A methionine on a strand near the start of the chain is the landmark of this site, on a JmjC domain-containing protein. The binder, a minibinder of 71 residues, reaches it from both a short strand and a helix.

Target sequence: MKQIEMQTDGFYRIIPMKEFRRTPGVEFHIMTKDTIPRIDGVDRVIHETDALSPGSIGDIARPWYMHRHQDDNLLVLSGKRTVDIYHRPTKQMLSFEATRDEIKMNGETVYSEPAILVWPRGVFHRIKSGKEGSASLNLATRYEGFDIKTNFSIYDLNIETGEYREIRRGDLDQR

Starting binder: MEFASKDEALDRAESVLQKVQARQGLTLTIAPGIPNKLRMGFLKAVAKANAKALTPEEKRELEEIFDWLRR

Structure prediction before any mutation:
């Protein structure tokens, strides 16, 4: 049973981590058994100062990722990540700031301890790191139909209309 | 507006925001057992994110609830 989360279904989840130990100089939180039902991939993601993910493409300064068959579960370990997410069926956008110790949503502190920020498959997202860069783990949940060649495709998205188009296939940036 | 507890005030704010989200086709859920401080922060953030979708009555009610919670 998933007990400790705040969410808008189909859009995002905020999952507090459980404080396990706090002693002088040591802070250590754990993820309980039910936090993420299945982890199919673990990505170590390092951003340098002011990094954009995805980066600009042509005249499109801030394009978007959207995973058709992967949920993203983001754990920020250092620095600050600003994560914009967009729920296309309702045309709603939210902007989260995530650090190792805090989650803000549209500028309001939601949680001031370590937490995992989650967006399910189909949710458009784009990320910017702060001046100190950032480091994170992404704990991916993958579903039938997952294709690594297109999972990281990049989209131009009109947030007013919900119209979108692929502007760069994901495997063009992969090795 | 008066409440018997912080829990009651937060339940009311959550109910209002669940209705606002439902009108937009969304379902807002907070797990039981979330500490009141965090629940309040989250609900304030949801209210802010949905400011344009609030009726004047909903806006006034949420303001009163959050003012009460501050005391």
């Amino acid at each position: 049973m998933k007990q400790i989360e705040m969410q808008t279904d189909g859009f995002y989840r905020i999952i507090p981590m459980k404080e396990f130990r706090r002693t002088p100089g040591v802070e250590f939180h754990i993820m309980t058994k039910d936090t993420i039902p299945r982890i199919d991939g673990v990505d170590r993601v390092i951003h340098e100062t002011d990094a954009l993910s995805p980066g600009s493409i042509g005249d499109i300064a801030r394009p978007w990722y959207m995973h058709r068959h992967q949920d993203d579960n983001l754990l920020v370990l250092s620095g600050k990540r600003t994560v914009d997410i967009y729920h296309r069926p309702t045309k709603q956008m939210l902007s989260f700031e995530a650090t190792r110790d805090e989650i803000k949503m549209n500028g309001e502190t939601v949680y001031s301890e370590p937490a995992i920020l989650v967006w399910p498959r189909g949710v458009f997202h784009r990320i910017k790191s702060g001046k100190e860069g950032s480091a994170s783990l992404n704990l991916a949940t993958r579903y039938e139909g997952f294709d690594i060649k297109t999972n990281f495709s990049i989209y131009d998205l009109n947030i007013e209309t919900g119209e979108y188009r692929e502007i760069r296939r994901g495997d063009l940036d992969q090795r | 507006m008066e409440f018997a507890s912080k829990d009651e005030a937060l339940d009311r704010a959550e109910s209002v925001l669940q209705k606002v989200q439902a009108r937009q086709g969304l379902t807002l859920t907070i797990a039981p057992g979330i500490p009141n401080k965090l629940r309040m922060g989250f609900l304030k953030a949801v209210a802010k994110a949905n400011a344009k979708a609030l009726t004047p009555e909903e806006k006034r009610e949420l303001e009163e609830i959050f003012d009460w919670l501050r005391r």

That methionine is target Met6, contacted by binder Ile30 and Phe42. Binder Thr27, Thr29 and Ala31 form backbone hydrogen bonds with target Asp9, Gln7 and Glu5, while the binder's second helix lies across target Met105, Glu108, Val110 and Tyr111. All structures and binding effects here come from computation, not measurement. Each variant mutates the working design, the best binder so far, and is compared with it.

We begin with Ile30 to Arg, in the binder's strand, and Leu38 to Ile, in its second helix. The original residues rest on target Met6 and Tyr111, respectively. The variant's predicted grip is looser than before. Arg30 only grazes target Glu5 and Met6, and Ile38 contacts target Met6 and Val110. A charged group may be a poor neighbour for methionine, though either mutation could be responsible.

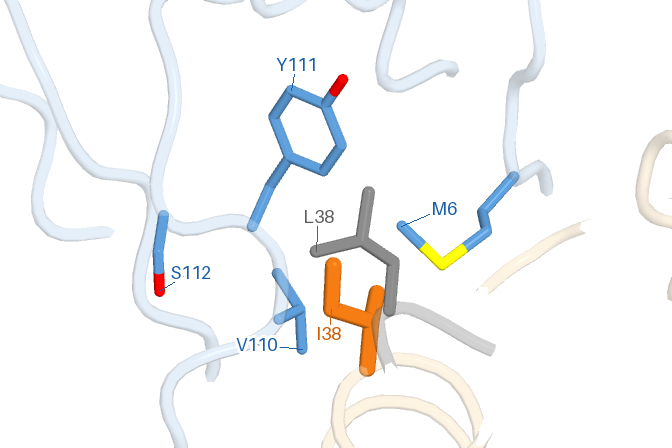
Leu38 to Ile, with the old side chain gray, the new one orange, and target Met6, Val110, Tyr111 and Ser112 blue. Only one of the repeated predictions is pictured each time, with dashes for its possible hydrogen bonds; the discussion ignores those that don't recur across predictions.

Next come Gln24 to Glu and Leu26 to Phe. Gln24, in the first helix, hydrogen-bonds to target Gln92, and Leu26, in a loop, lies against target Thr8 and Thr90. The modelled complex is likely looser than with the working design. Glu24 keeps the hydrogen bond and Phe26 adds target Phe11 and His87, but binder Lys48 loses its salt bridge to target Glu108. Extra local contact may come at a cost elsewhere.

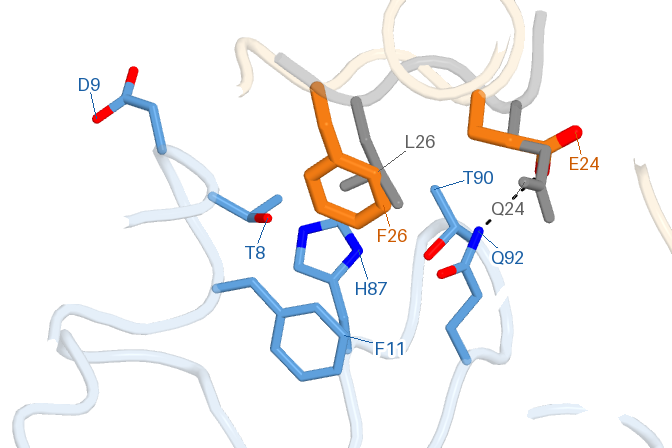
Leu26 to Phe and Gln24 to Glu, near target Thr8, Phe11, His87, Thr90 and Gln92.

Now take Thr29 to Arg, Phe42 to His and Ile65 to Val. Thr29 pairs with target Gln7, Phe42 sits among target Met6, Tyr12, Met105 and Val110, and Ile65, in the third helix, has no lasting target contact. Against the working design, this variant loses heavily on predicted affinity. No reliable binding arrangement emerges. A polar histidine in that greasy pocket is a plausible cause, but it is not tested alone.

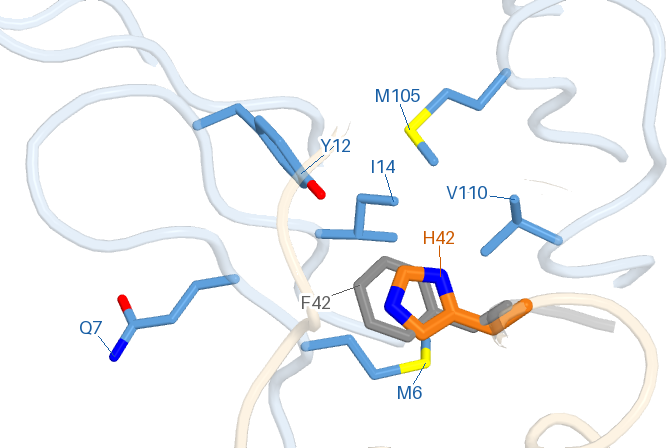
Phe42 to His, overlaid on the earlier design's pose, among target Met6, Tyr12, Met105 and Val110.

Ala31 to Val is paired with Leu38 to Lys. Loop residue Ala31 touches target Gln3 and Glu5, and Leu38 touches target Tyr111. So changed, the binder is predicted to bind less readily. Val31 trades target Gln3 for Ile4, while Lys38 keeps Tyr111 and gains a salt bridge to target Glu113. These contacts do not explain the decline.

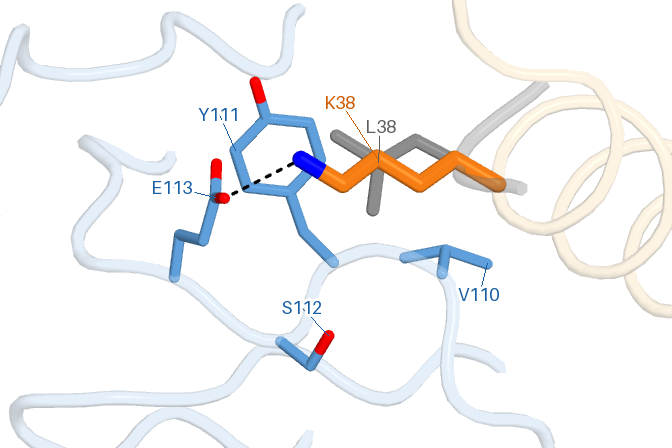
Leu38 to Lys, beside target Val110, Tyr111, Ser112 and Glu113.

Leu26 to Trp, on its own, enlarges the side chain lying on target Thr8 and Thr90. Computed affinity falls sharply, and the binder can no longer be placed with confidence. The likely lesson is that this spot accommodates a compact aliphatic group better than a large, rigid ring.

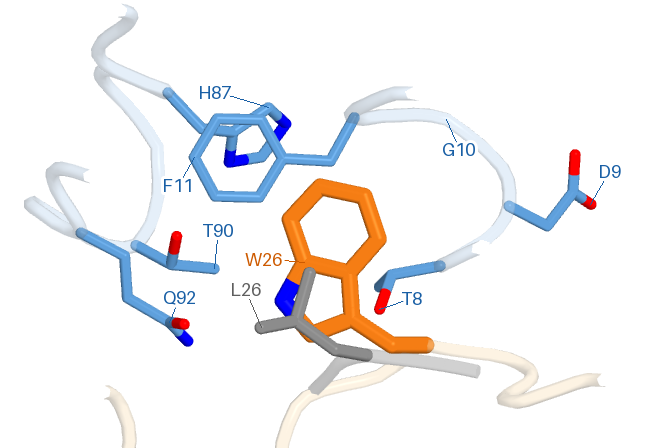
Leu26 to Trp, near target Thr8, Phe11, His87 and Thr90.

Ile34 to Trp changes a binder loop residue that only brushes target Glu5. In the prediction, this mutant looks like an improvement. The indole spreads over target Ile4, Glu5, Met6, Pro16 and Tyr111, probably burying nonpolar surface that isoleucine leaves exposed. Trp34 joins the working design.

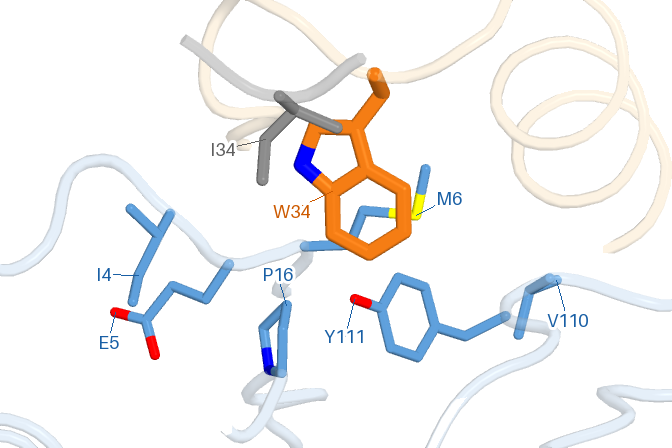
Ile34 to Trp, with target Ile4, Glu5, Met6, Pro16 and Tyr111.

Consider Gln24 to Leu with Ala45 to His. Gln24 bonds to target Gln92, and Ala45, in the second helix, sits against target Met105 and Glu108. The expected grip is far looser, with no dependable pose to inspect. Leucine's side chain cannot hydrogen-bond, and histidine may crowd the helix against the target, so either could contribute.

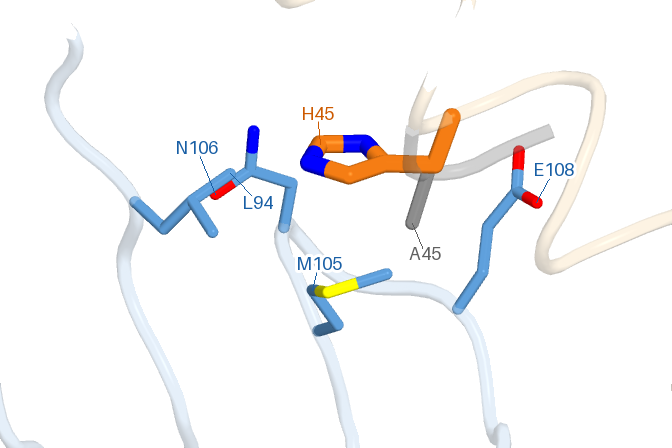
Ala45 to His, near target Leu94, Met105, Asn106 and Glu108.

Trp34 to Met puts a flexible chain in place of the ring covering target Ile4, Glu5, Met6, Pro16 and Tyr111. The computed complex is likely looser. Met34 reaches only Glu5 and Met6, and binder Ala31 loses target Ile4. This suggests that the ring's breadth is useful in this design, and Trp34 stays.

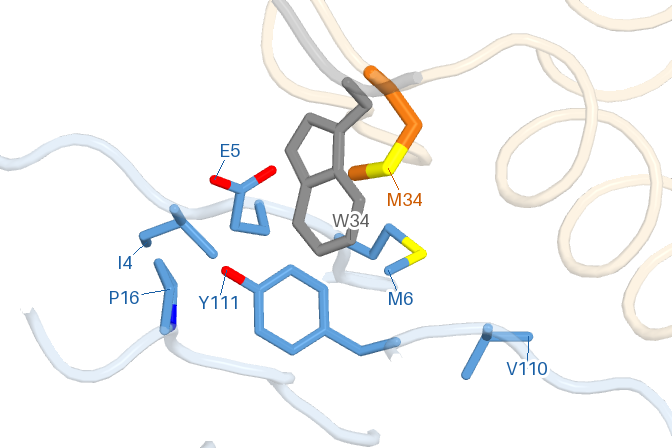
Trp34 to Met, with target Ile4, Glu5, Met6, Pro16 and Tyr111.

Ile30 to Arg now appears alone, at the strand position resting on target Met6. The variant loses to the working design on predicted affinity. Arg30 still contacts Met6, and binder Thr29 gains a hydrogen bond to target Gln7, so the contacts offer little explanation. Perhaps the branched, nonpolar isoleucine supports the strand better.

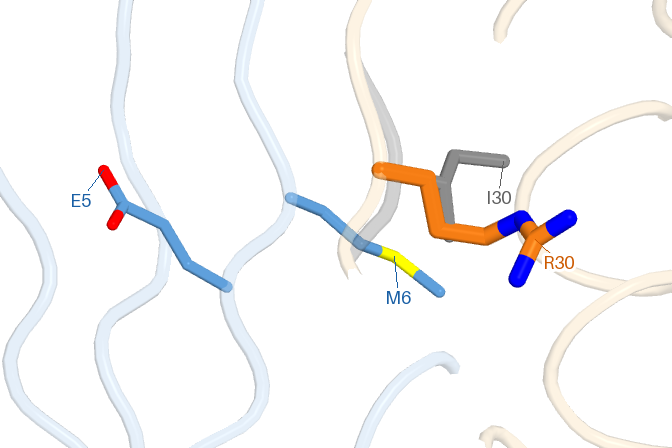
Ile30 to Arg, beside target Glu5 and Met6.

Val46 to Thr adds a hydroxyl to a second-helix residue that lightly touches target Tyr12 and Met105. The binder is expected to bind about as before. Thr46 makes the same faint contacts, probably because its shape resembles valine's, and a hydrogen bond to target Gln92 passes from binder Gln24 to Gln21. The working design keeps Val46.

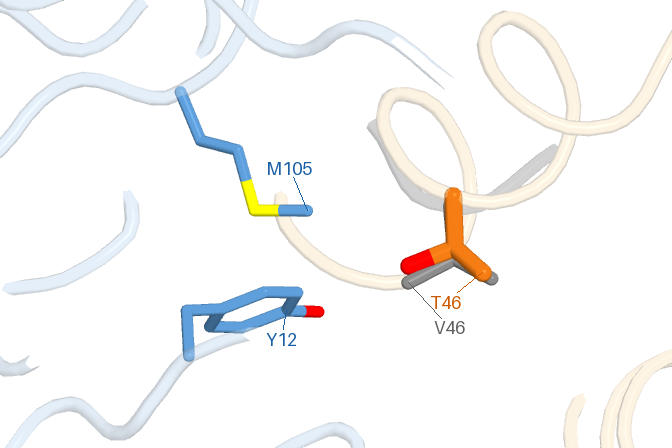
Val46 to Thr, beside target Tyr12 and Met105.

Ala31 to Tyr, Phe42 to Tyr and Asn50 to Ser come together. Ala31 lies along target Gln3, Ile4 and Glu5, Phe42 fills the pocket by target Met6, and Asn50, in the second helix, bonds to target Gln92. In silico, affinity declines steeply. Tyr42 adds hydrogen bonds to target Tyr12 and the Gln7 backbone, but Tyr31 loses the backbone bond to Glu5, Ser50 scarcely reaches Gln92, and binder Ile30 leaves Met6. The new bonds apparently cannot repay those losses.

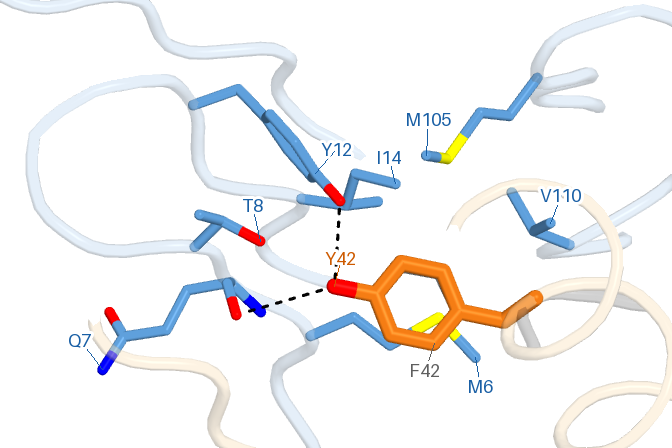
Phe42 to Tyr, among target Met6, Gln7, Tyr12, Met105 and Val110.

Ala9 to Gly accompanies Leu38 to Asn. Ala9, in the first helix, has no persistent target contact, while Leu38 now touches target Thr109, Val110 and Tyr111. As modelled, the mutant looks like a step forward. Gly9 stays off the interface and Asn38 keeps only Val110, so the contacts do not account for the gain. Both mutations are carried forward, with the credit unresolved.

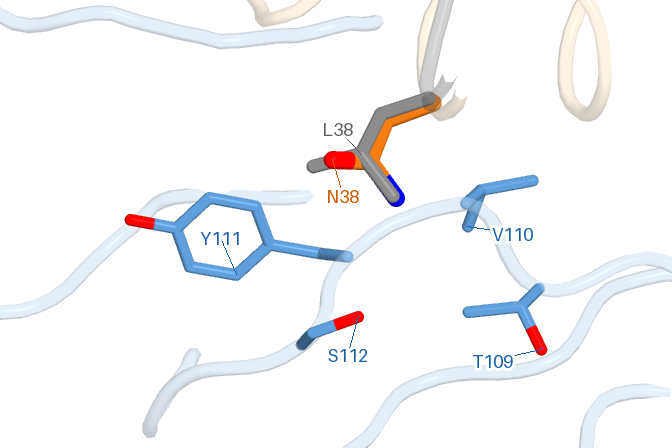
Leu38 to Asn, beside target Thr109, Val110, Tyr111 and Ser112.

Leu26 to Lys puts a charge on the loop residue that now meets target Thr8, His87 and Thr90. The predicted grip is much looser. Lys26 gives up Thr90 and bonds to target Gln92, while binder Gln24 loses its own bond there. Together with the aromatic variants, this suggests that the position needs both moderate size and nonpolar character.

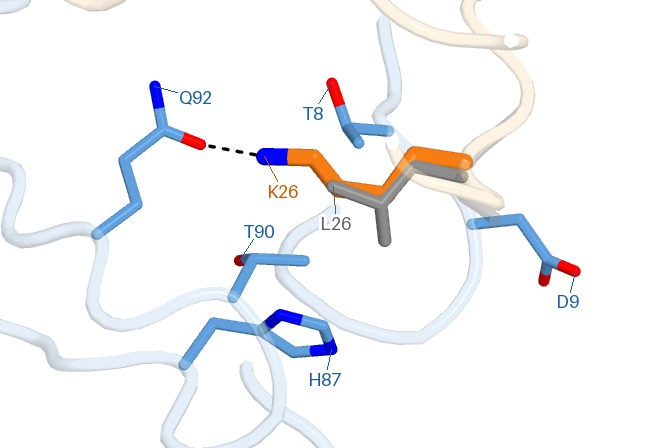
Leu26 to Lys, near target Thr8, His87, Thr90 and Gln92.

Asn38 to Asp and Ala45 to Gly both alter the second helix, where Asn38 touches target Val110 and Ala45 touches target Met105 and Glu108. The modelled complex is likely far looser. Asp38 contacts target Val110 and Tyr111, but Gly45 only skims the surface. Glycine may weaken both packing and helix, and aspartate adds negative charge near target glutamates; the effects cannot be separated.

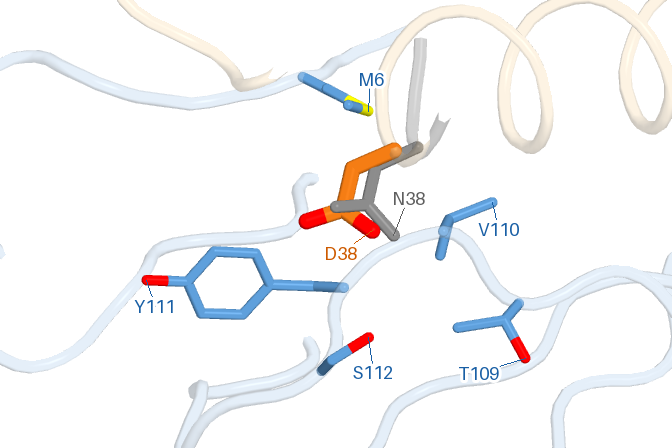
Asn38 to Asp, near target Met6, Val110, Tyr111 and Ser112.

Now combine Phe42 to Leu, Lys48 to Gly and Asn50 to His, all in the second helix. Phe42 occupies its pocket, Lys48 engages target Glu108 and the Asn106 backbone, and Asn50 bonds to target Gln92. The variant roughly ties on predicted affinity and is not adopted. Leu42 retains only target Met6 and Val110, Gly48 makes no lasting contact, and His50 keeps the Gln92 bond. New packing by binder Gln21, Ala31 and Trp34 may compensate.

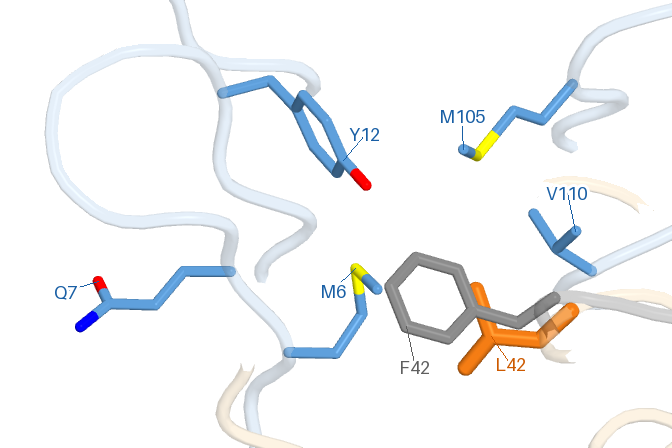
Phe42 to Leu, among target Met6, Tyr12, Met105 and Val110.

Gln21 to Glu, Trp34 to Ile and Ala49 to Ser follow. Gln21, in the first helix, grazes target Thr8 and Gln92, Trp34 covers the patch around target Met6, and Ala49, in the second helix, touches target Leu94. With these mutations, the binder is predicted to bind more readily. Glu21 presses against Thr8 and hydrogen-bonds to it, Ile34 touches just target Glu5 and Met6, and Ser49 keeps Leu94. Binder Asn38 gains target Tyr111 and a bond to Ser112. These gains may outweigh losing the ring, though no mutation is isolated. All three enter the working design.

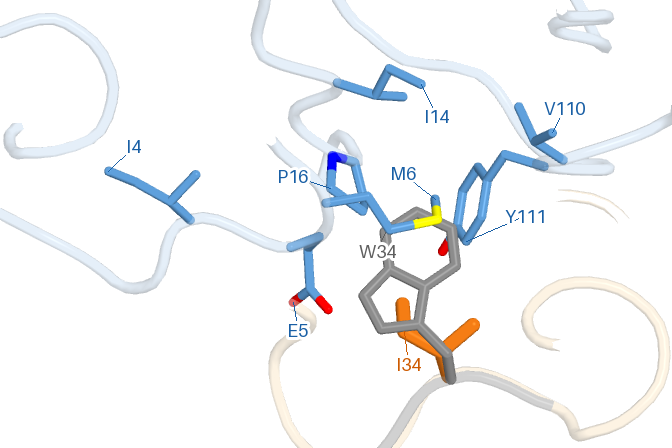
Trp34 to Ile, with target Ile4, Glu5, Met6, Pro16 and Tyr111.

Leu28 to Tyr comes with Val46 to Ser. Strand residue Leu28 brushes target Gln7, Thr8 and Tyr12, and Val46 brushes target Tyr12 and Met105. Computed affinity drops far below the working design's. Tyr28 settles on Thr8 while binder Glu21 loses its hold there, Ser46 hardly touches Met105, and binder Asn38 leaves target Tyr111. Tyrosine may displace Glu21, or the polar replacements may disturb the binder's own packing.

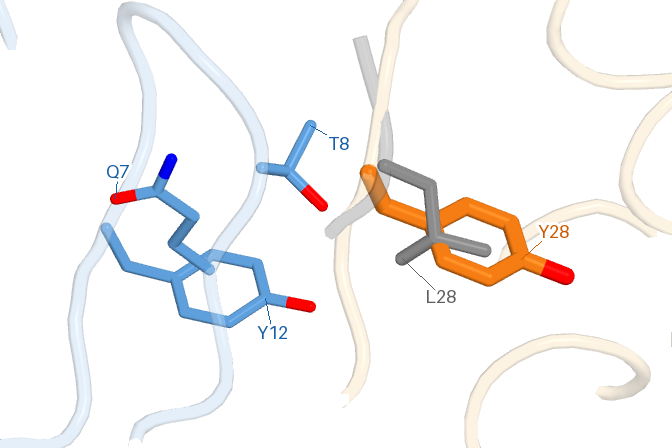
Leu28 to Tyr, beside target Gln7, Thr8 and Tyr12.

Gln24 to Met and Ser49 to Ala change residues that bond to target Gln92 and rest on target Leu94, respectively. The mutant looks like a large step backward in the prediction, and its position on the target is uncertain. Since earlier working designs carry Ala49, suspicion falls on the loss of the Gln24 amide.

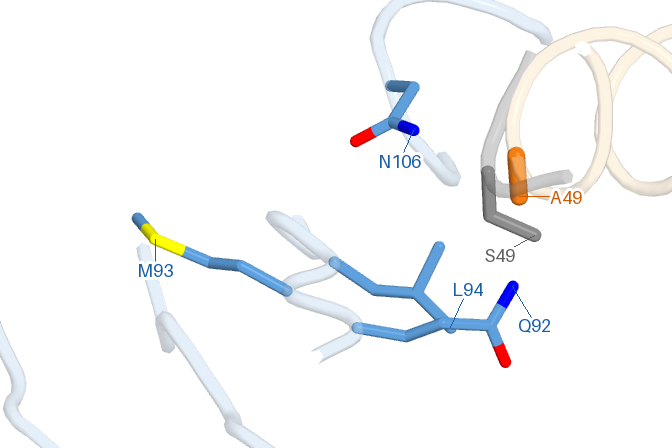
Ser49 to Ala, near target Gln92, Met93, Leu94 and Asn106.

The best design overall carries Ala9 to Gly, Gln21 to Glu, Leu38 to Asn and Ala49 to Ser, with position 34 back at isoleucine. It is predicted to bind far better than the starting binder, through a confidently modelled interface.

Final binder: MEFASKDEGLDRAESVLQKVEARQGLTLTIAPGIPNKNRMGFLKAVAKSNAKALTPEEKRELEEIFDWLRR

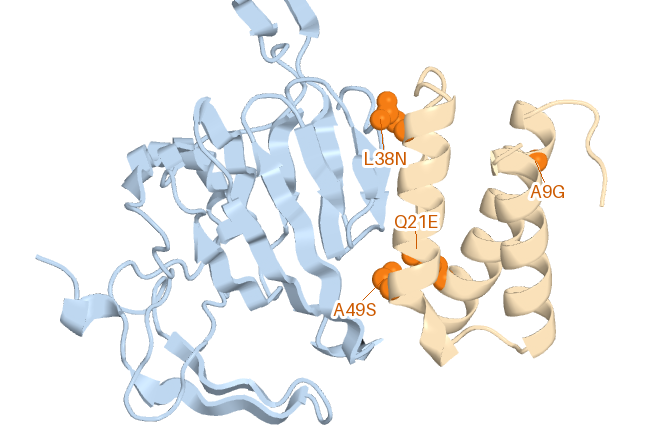
The final complex, with the target pale blue, the binder pale orange, and side chains that differ from the start as orange spheres.

What does this target want? The predictions favor backbone pairing from binder Thr27, Thr29 and Ala31 to target Asp9, Gln7 and Glu5, beside a hydrophobic residue at binder position 42 facing target Met6 and Val110. Phenylalanine serves there, though leucine is tolerated in one combination, as is losing the Lys48 salt bridge. They favor aliphatic Leu26 and Ile30, and a nonpolar residue at 34, where tryptophan helps as a single mutation but isoleucine suffices in the best design.

On the less direct evidence of combined mutations, they favor a small Ala45 against target Met105, and a polar rim: binder Glu21 bonding to target Thr8, Gln24 and Asn50 to target Gln92, and Asn38 to target Ser112. They most clearly disfavor tryptophan or lysine at binder position 26 and arginine at 30. Replacing binder Gln24, Ala31 or Ala45, or putting a polar ring at 42, also warrants caution, since every variant that does so is predicted to bind worse.